# Minibinder mutations against a bacterial PAS fold-4 domain-containing protein

The target is a bacterial PAS fold-4 domain-containing protein.

Target sequence: MDSGTLQTAITGQVQMIGLSLALTLPFLFKKSKPDKKSLASPIKQVDPIAELRAEVATLQAENAALRIDLHQNQSIQGATLERFRTTFYEIPLPCFTVNDHGHVIEWNRACEAFFNLPEHQAIDRPMADILGQGIFRNDAEGMIYMVFLGMNPQPIEIDLQQGQQTRIVKWFASPIMNRSGQVVGALNTLAIIPKNEISNQN

Starting minibinder: SGFDFKAIMANIMDRAIEDVKELLSNPNLSKEEREEIKEAIEDFMEFMNKFLEDNKDDLDGQEDVEKIKKGLDELEEILKKHFG

Structure prediction before any mutation:
Amino acid sequence: MDSGTLQTAITGQVQMIGLSLALTLPFLFKKSKPDKKSLASPIKQVDPIAELRAEVATLQAENAALRIDLHQNQSIQGATLERFRTTFYEIPLPCFTVNDHGHVIEWNRACEAFFNLPEHQAIDRPMADILGQGIFRNDAEGMIYMVFLGMNPQPIEIDLQQGQQTRIVKWFASPIMNRSGQVVGALNTLAIIPKNEISNQN
Amino acid sequence: SGFDFKAIMANIMDRAIEDVKELLSNPNLSKEEREEIKEAIEDFMEFMNKFLEDNKDDLDGQEDVEKIKKGLDELEEILKKHFG
Repeated sequence: MDSGTLQTAITGQVQMIGLSLALTLPFLFKKSKPDKKSLASPIKQVDPIAELRAEVATLQAENAALRIDLHQNQSIQGATLERFRTTFYEIPLPCFTVNDHGHVIEWNRACEAFFNLPEHQAIDRPMADILGQGIFRNDAEGMIYMVFLGMNPQPIEIDLQQGQQTRIVKWFASPIMNRSGQVVGALNTLAIIPKNEISNQN
Repeated sequence: SGFDFKAIMANIMDRAIEDVKELLSNPNLSKEEREEIKEAIEDFMEFMNKFLEDNKDDLDGQEDVEKIKKGLDELEEILKKHFG
């Protein structure tokens, strides 16, 4: 006979042979007869069901404690990430970050102003599409690949075309590392040469 | 693990110094362009000084803090050299 409150898939086969176990109905248990212990008197008899219930209670408490710890760590990491995003957004130099495919993760205020492109329209786009036709996609992919190997590639000059204006910018890419030394992103900064038209110094 | 934010800011300082030096090496800058560069340098320095003040109680990343401070000193020397 199976208790209606127990999970039969796990505990149904643990039913004791010989004498039937008490039901798990929440509040009504048959009293056992305590006088039957006189023939077999073990020094210490461990009830396997009580031991399992104690182990389950211990694991449940440990699980709850781990969930609290995980939530606190996620909250601390979330606050740290938000502080980074707020500070990064206000850097007065055009800065953005990309993932290992060259797709934008962070896009600061100076980038919004310089490219006339709000953050929400830049996120997840390939940076090569934003930087314009002066950059070849294979060259951008190669630079990002080198950065994700932990290298600092030489900067390149690109022609940034937006509307009718063309500007020459120098693009720097460098790795962003976590404390374990793993590269988690590529920091990109733009150096702008002020000019009303394409500036060429022979 | 967490971001090494001071290292990111130190890298940005290095890039800004390289950018400033290259911009100011152009002999064809107009007076207006030079003034815009001066103001950009001053705004950047103000931002970085604020960053250092806001993070003064965080004892991690002292090597990166020192790089930022040396970068600020270098920008101050650039301002004196090019703008008196």

All structures and binding effects described here are computed, and none has been measured.

## Phe51Leu

Phe51Leu, in the binder's second helix, is predicted to be strongly deleterious. Phe51 only grazes target Thr87, yet the variant has no reliable bound pose. So light a contact does not explain the loss, though the ring may support the binder's own core. The starting design remains the template.

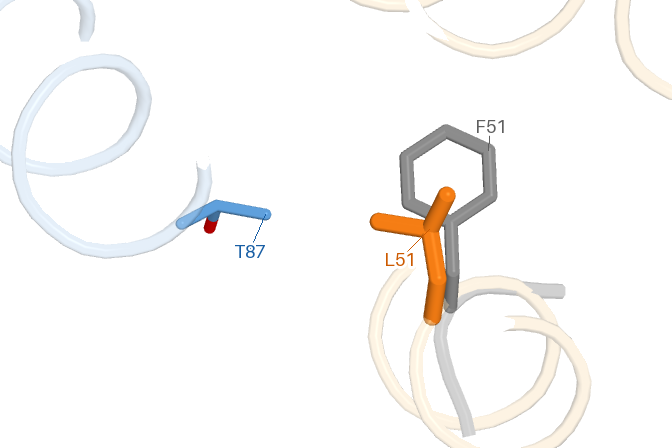
Phe51Leu beside target Thr87, with the old side chain gray, the new one orange and target residues blue. Each close-up shows one of several predicted models, with close polar atoms joined by dashes; the discussion ignores those that don't recur across predictions.

## Phe3Gln

The prediction for Phe3Gln is also strongly deleterious. In the binder's N-terminal loop, Phe3 rests against target Leu81, Phe84 and Val184. Glutamine yields no dependable complex, probably because a polar amide suits this hydrophobic patch poorly.

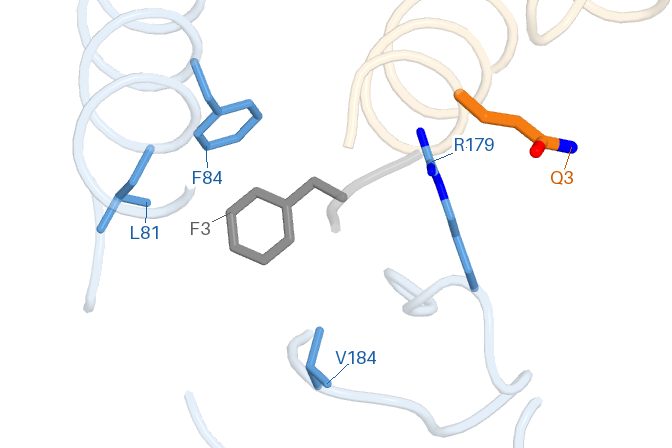
Phe3Gln overlaid on the template pose, with target Leu81, Phe84, Arg179 and Val184.

## Phe3Val, Asp4Asn and Asn28Ser

Together, Phe3Val, Asp4Asn and Asn28Ser are predicted to be beneficial. Val3 gives up the ring's contacts and meets target Ile176 instead. Where Asp4 only brushed target Met177, Asn4 forms a backbone-to-backbone hydrogen bond with it. Loop position 28 has no lasting target contact either way.

Binder Ile8 also moves from target Phe84 to Leu187, and binder Ile12 from target Leu187 to Cys95. A reseated N-terminus may explain the gain, but no single mutation can be credited. This variant becomes the template.

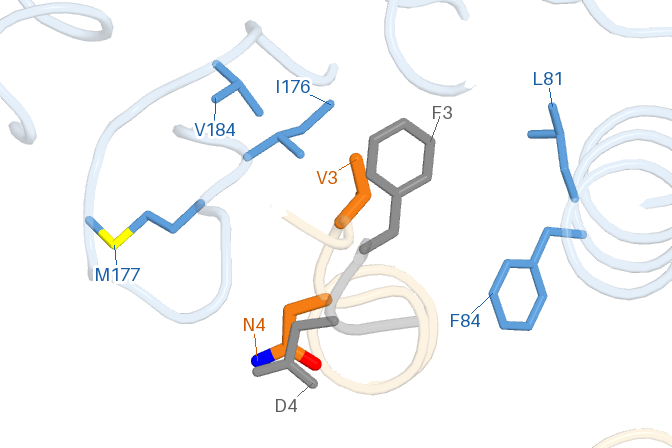
Phe3Val and Asp4Asn with target Leu81, Phe84, Ile176, Met177 and Val184.

## Asn11Ile

Asn11Ile, in the binder's first helix, is predicted to be neutral. Asn11 hydrogen-bonds to target Ser174 and touches Leu187, whereas isoleucine simply packs against both. The backbone hydrogen bond from binder Gly2 to target Arg179 also disappears. Nonpolar contact may offset these losses. The template keeps Asn11.

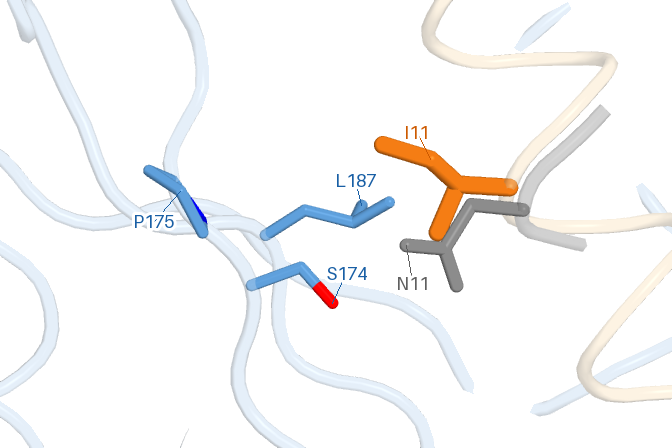
Asn11Ile with target Ser174, Pro175 and Leu187.

## Gly2Asp, Asn4Leu and Ser28Met

Combining Gly2Asp, Asn4Leu and Ser28Met is predicted to be highly deleterious. In the template, the backbones of Gly2 and Asn4 bond to target Arg179 and Met177 respectively, while Ser28 has no steady partner. The variant finds no convincing pose. The new side chains might disfavor the loop shape those bonds need, although the mutations cannot be separated.

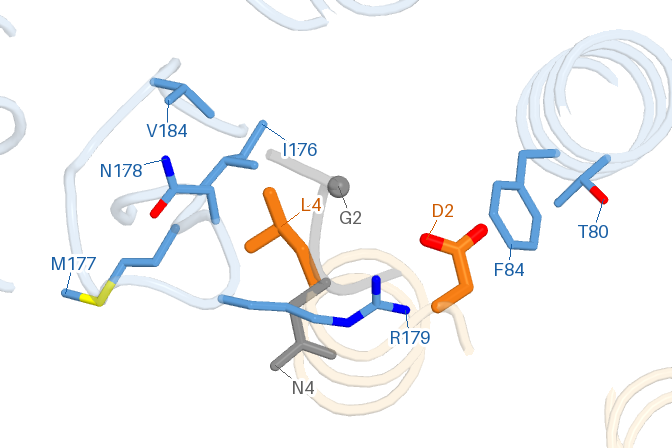
Gly2Asp and Asn4Leu overlaid on the template pose, near target residues including Ile176, Met177 and Arg179.

## Phe47Tyr

A strongly deleterious effect is predicted for Phe47Tyr. From the second helix, Phe47 lies against target Thr87, Glu90, Ile91 and Pro92. One added hydroxyl leaves the binding mode uncertain, suggesting that the site lacks room for it or a hydrogen-bond partner.

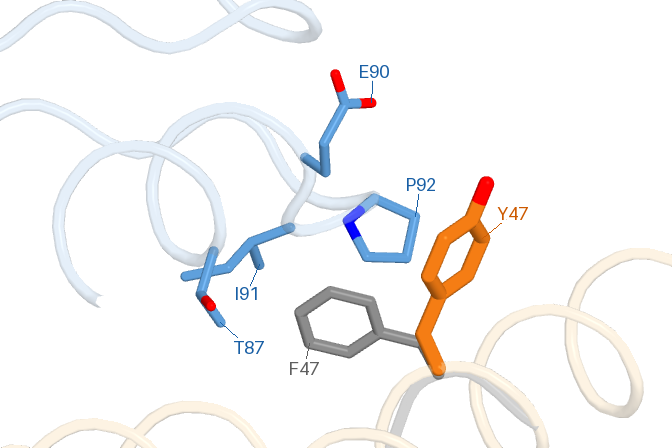
Phe47Tyr overlaid on the template pose, with target Thr87, Glu90, Ile91 and Pro92.

## Arg15Met, Ser28Gln and Phe47Arg

The variant carrying Arg15Met, Ser28Gln and Phe47Arg is predicted to be severely deleterious. Template Arg15, in the first helix, lies along target Phe172 and Thr189, while Ser28 makes no stable contact. No trustworthy pose emerges. Placing a charge at position 47, against target Ile91 and Pro92, is a plausible cause, but the change at 15 could also contribute.

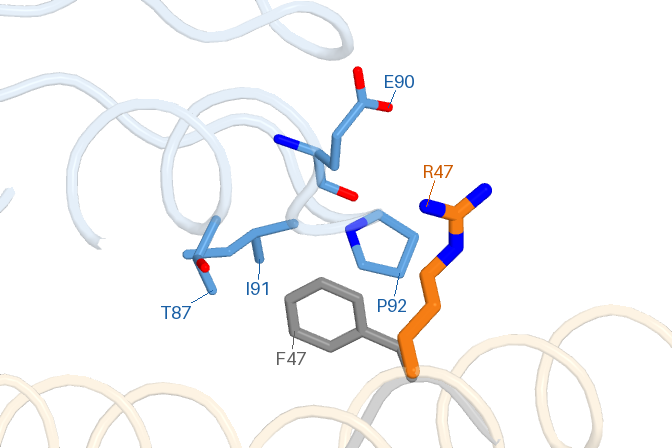
Phe47Arg overlaid on the template pose, with target Thr87, Glu90, Ile91 and Pro92.

## Asn11Met, Phe47Met and Phe51Arg

Asn11Met, Phe47Met and Phe51Arg are jointly predicted to be strongly deleterious. They remove the amide that bonds to target Ser174 and both rings that cover target Thr87, and the complex is no longer well defined. Position 11 has tolerated a hydrophobic residue while position 51 has already proved sensitive, so Arg51 is a suspect, though unproven. The template is unchanged.

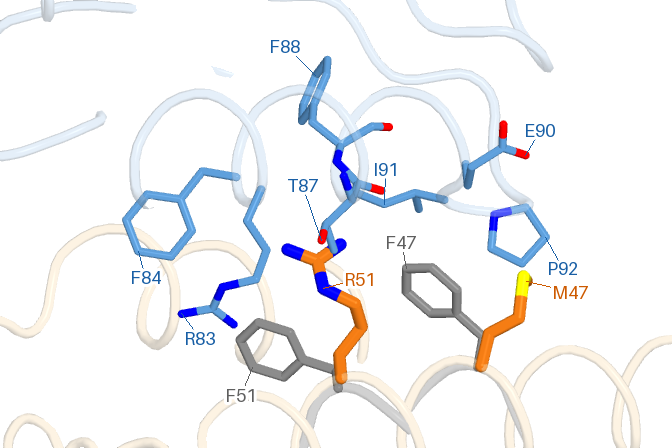
Phe47Met and Phe51Arg overlaid on the template pose, near target residues including Phe84, Thr87 and Ile91.

## Glu22Gln

Glu22Gln comes out neutral in the prediction. Glu22, in the first helix, forms a salt bridge with target Lys170, while glutamine only skims Lys170 and Ile193. Binder Ile8 returns to target Phe84 and binder Ile12 to target Leu187, each giving up its newer contact. The salt bridge seems to add little, perhaps because acidic target Glu157 is nearby. Glu22 stays.

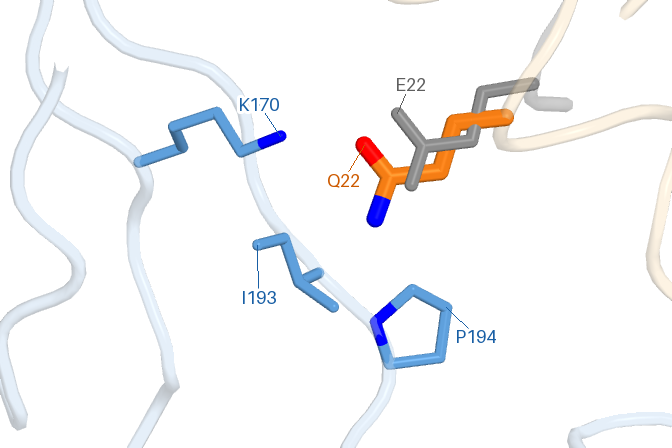
Glu22Gln with target Lys170, Ile193 and Pro194.

## Phe47Ile

Phe47Ile is predicted to be beneficial. Isoleucine keeps the contacts with target Glu90 and Ile91 but releases Thr87 and Pro92, and the binder shifts. Binder Phe5 now reaches target Thr80, and binder Ile8 and Met9 both gain target Phe84, while the salt bridge from binder Glu22 breaks.

A smaller hydrophobic side chain in the second helix apparently lets the first helix settle more closely against the target. This variant is the new template.

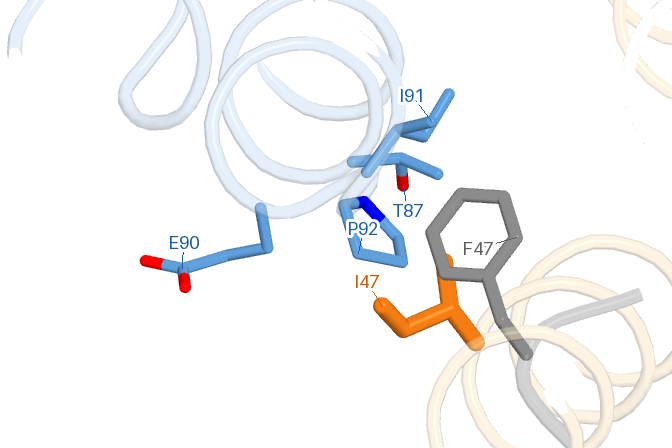
Phe47Ile with target Thr87, Glu90, Ile91 and Pro92.

## Ile12Ala

For Ile12Ala, the predicted effect is strongly deleterious. Ile12 projects from the first helix into a hydrophobic cluster of target Phe88, Ile91, Cys95 and Leu187. Alanine gives no reliable pose, most likely because a methyl group cannot fill that space.

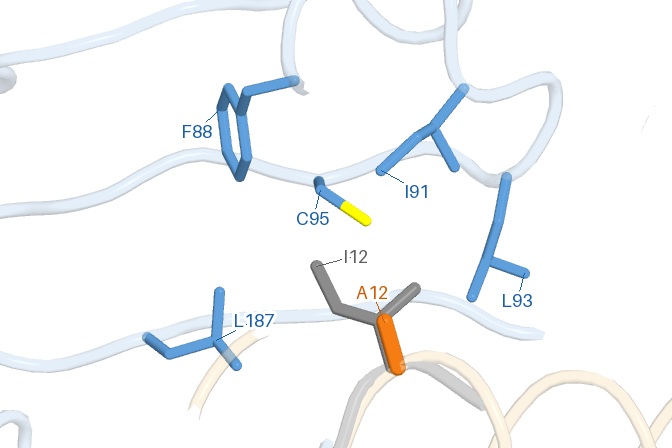
Ile12Ala overlaid on the template pose, with target Phe88, Ile91, Leu93, Cys95 and Leu187.

## Phe5Met, Ile47Trp and Asp60Glu

As a set, Phe5Met, Ile47Trp and Asp60Glu are predicted to be highly deleterious. In the first helix, Met5 keeps target Phe84 but exchanges Thr80 and Leu81 for Thr87. Trp47 keeps target Ile91 and trades Glu90 for Thr87. Loop residue Glu60 forms a salt bridge with target Arg179, which Asp60 scarcely reached.

The binder moves, pulling its Ile8 and Met9 off target Phe84 and its Met9 off target Thr87. Tryptophan's bulk may undo the closer fit, though it is not tested alone. The new salt bridge does not rescue the variant, and the template stands.

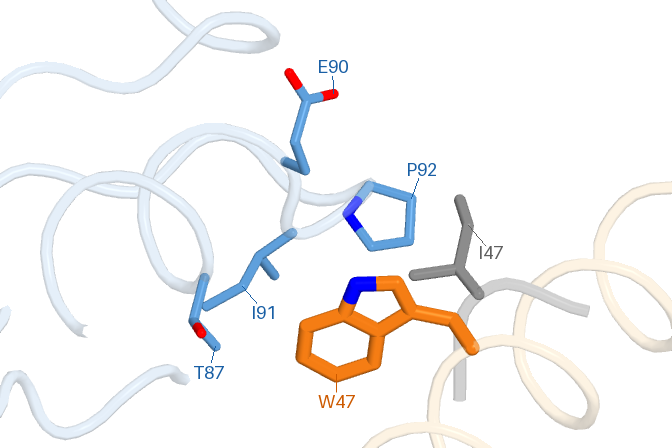
Ile47Trp with target Thr87, Glu90, Ile91 and Pro92.

## Ile47Lys

Ile47Lys is predicted to be strongly deleterious. Ile47 packs against target Glu90 and Ile91, and although lysine could in principle pair with the glutamate, no credible complex forms. The position appears to need nonpolar packing more than a complementary charge.

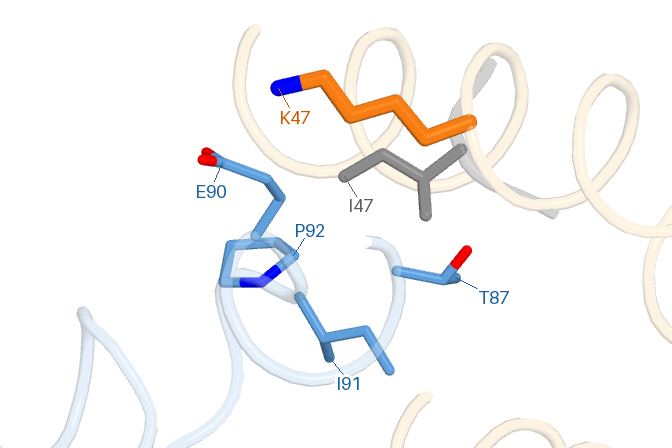
Ile47Lys overlaid on the template pose, with target Thr87, Glu90, Ile91 and Pro92.

## Phe5Arg

The model rates Phe5Arg as severely deleterious. Phe5 covers target Thr80, Leu81 and Phe84, and with arginine the binder has no well-defined placement. A charged, flexible side chain is probably a poor match for this largely nonpolar helix face.

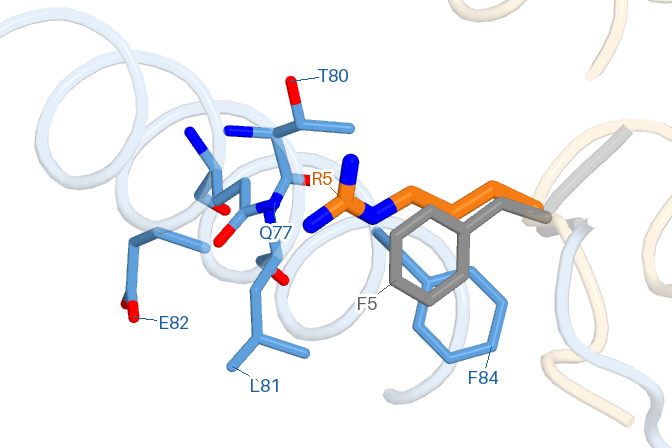
Phe5Arg overlaid on the template pose, with target Gln77, Thr80, Leu81, Glu82 and Phe84.

## Asp19Ile

A beneficial effect is predicted for Asp19Ile, in the first helix. Asp19 makes only glancing contact with target Leu93, Leu190 and Ala191, whereas isoleucine packs against Leu93, Phe172 and Ala191. Binder Glu18 also reaches target Phe172, and binder Glu22 regains its salt bridge with target Lys170, though close to the like charge of Glu157.

The likely gain comes from replacing a carboxylate, which is costly to bury, with a side chain that matches these hydrophobic neighbors. The template now carries Ile19.

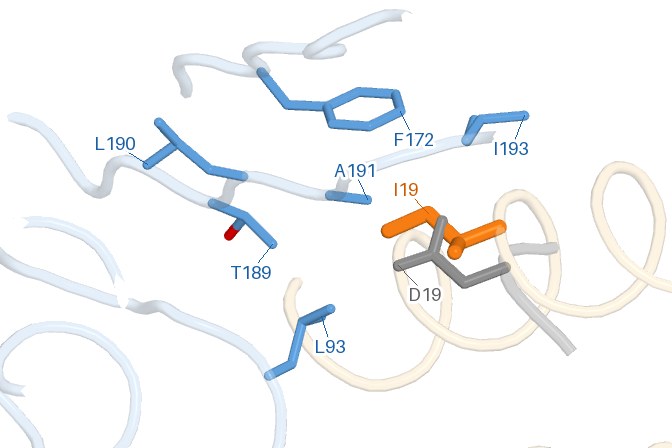
Asp19Ile with target Leu93, Phe172, Thr189, Leu190, Ala191 and Ile193.

## Asp54Gln

Asp54Gln is predicted to be neutral. Asp54, in the second helix, just reaches target Arg83, and glutamine touches Arg83 and Thr87 only lightly. The position seems too peripheral for its charge to matter much, and Asp54 is retained.

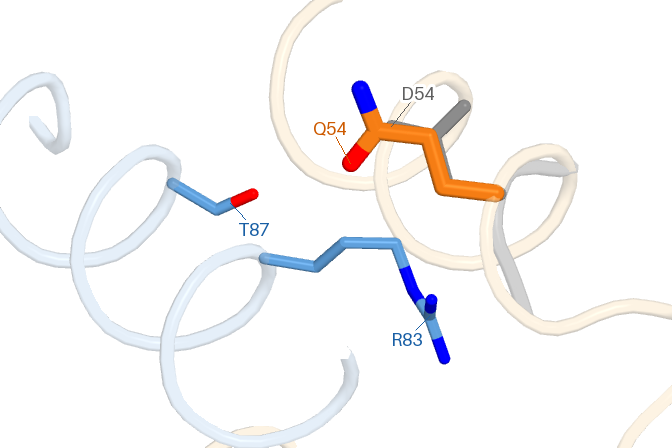
Asp54Gln with target Arg83 and Thr87.

## The final design and the target's preferences

The best design carries Phe3Val, Asp4Asn, Asp19Ile, Asn28Ser and Phe47Ile. It has a confidently modelled interface and is predicted to bind far better than the starting design.

Final sequence: SGVNFKAIMANIMDRAIEIVKELLSNPSLSKEEREEIKEAIEDFMEIMNKFLEDNKDDLDGQEDVEKIKKGLDELEEILKKHFG

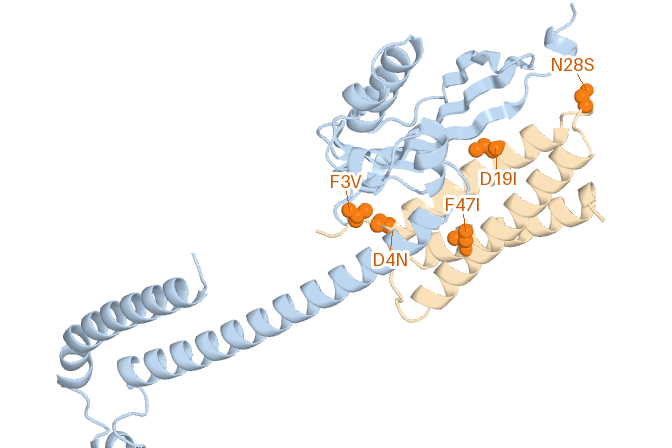
The final complex, with the target pale blue, the binder pale orange and side chains that differ from the start as orange spheres.

The predictions favor a hydrophobic stripe along the binder's first helix. This means a ring at position 5 over target Leu81 and Phe84, with Ile8 and Met9 also on target Phe84. Binder position 12 needs enough bulk to reach target Phe88, Ile91, Cys95 and Leu187, and position 19 prefers a branched hydrophobe against target Leu93, Phe172 and Ala191. Ahead of the helix, the favored loop holds Gly2, Val3 and Asn4 and makes backbone bonds to target Met177 and Arg179.

In the binder's second helix, the predictions favor keeping Phe51 and placing a compact hydrophobe at 47, which joins Phe44 on target Ile91. The polar side-chain contacts at binder positions 11, 22 and 54 appear replaceable. The changes to avoid are glutamine at 3, charge at 5, a polar or larger side chain at 47, and a smaller one at 12 or 51.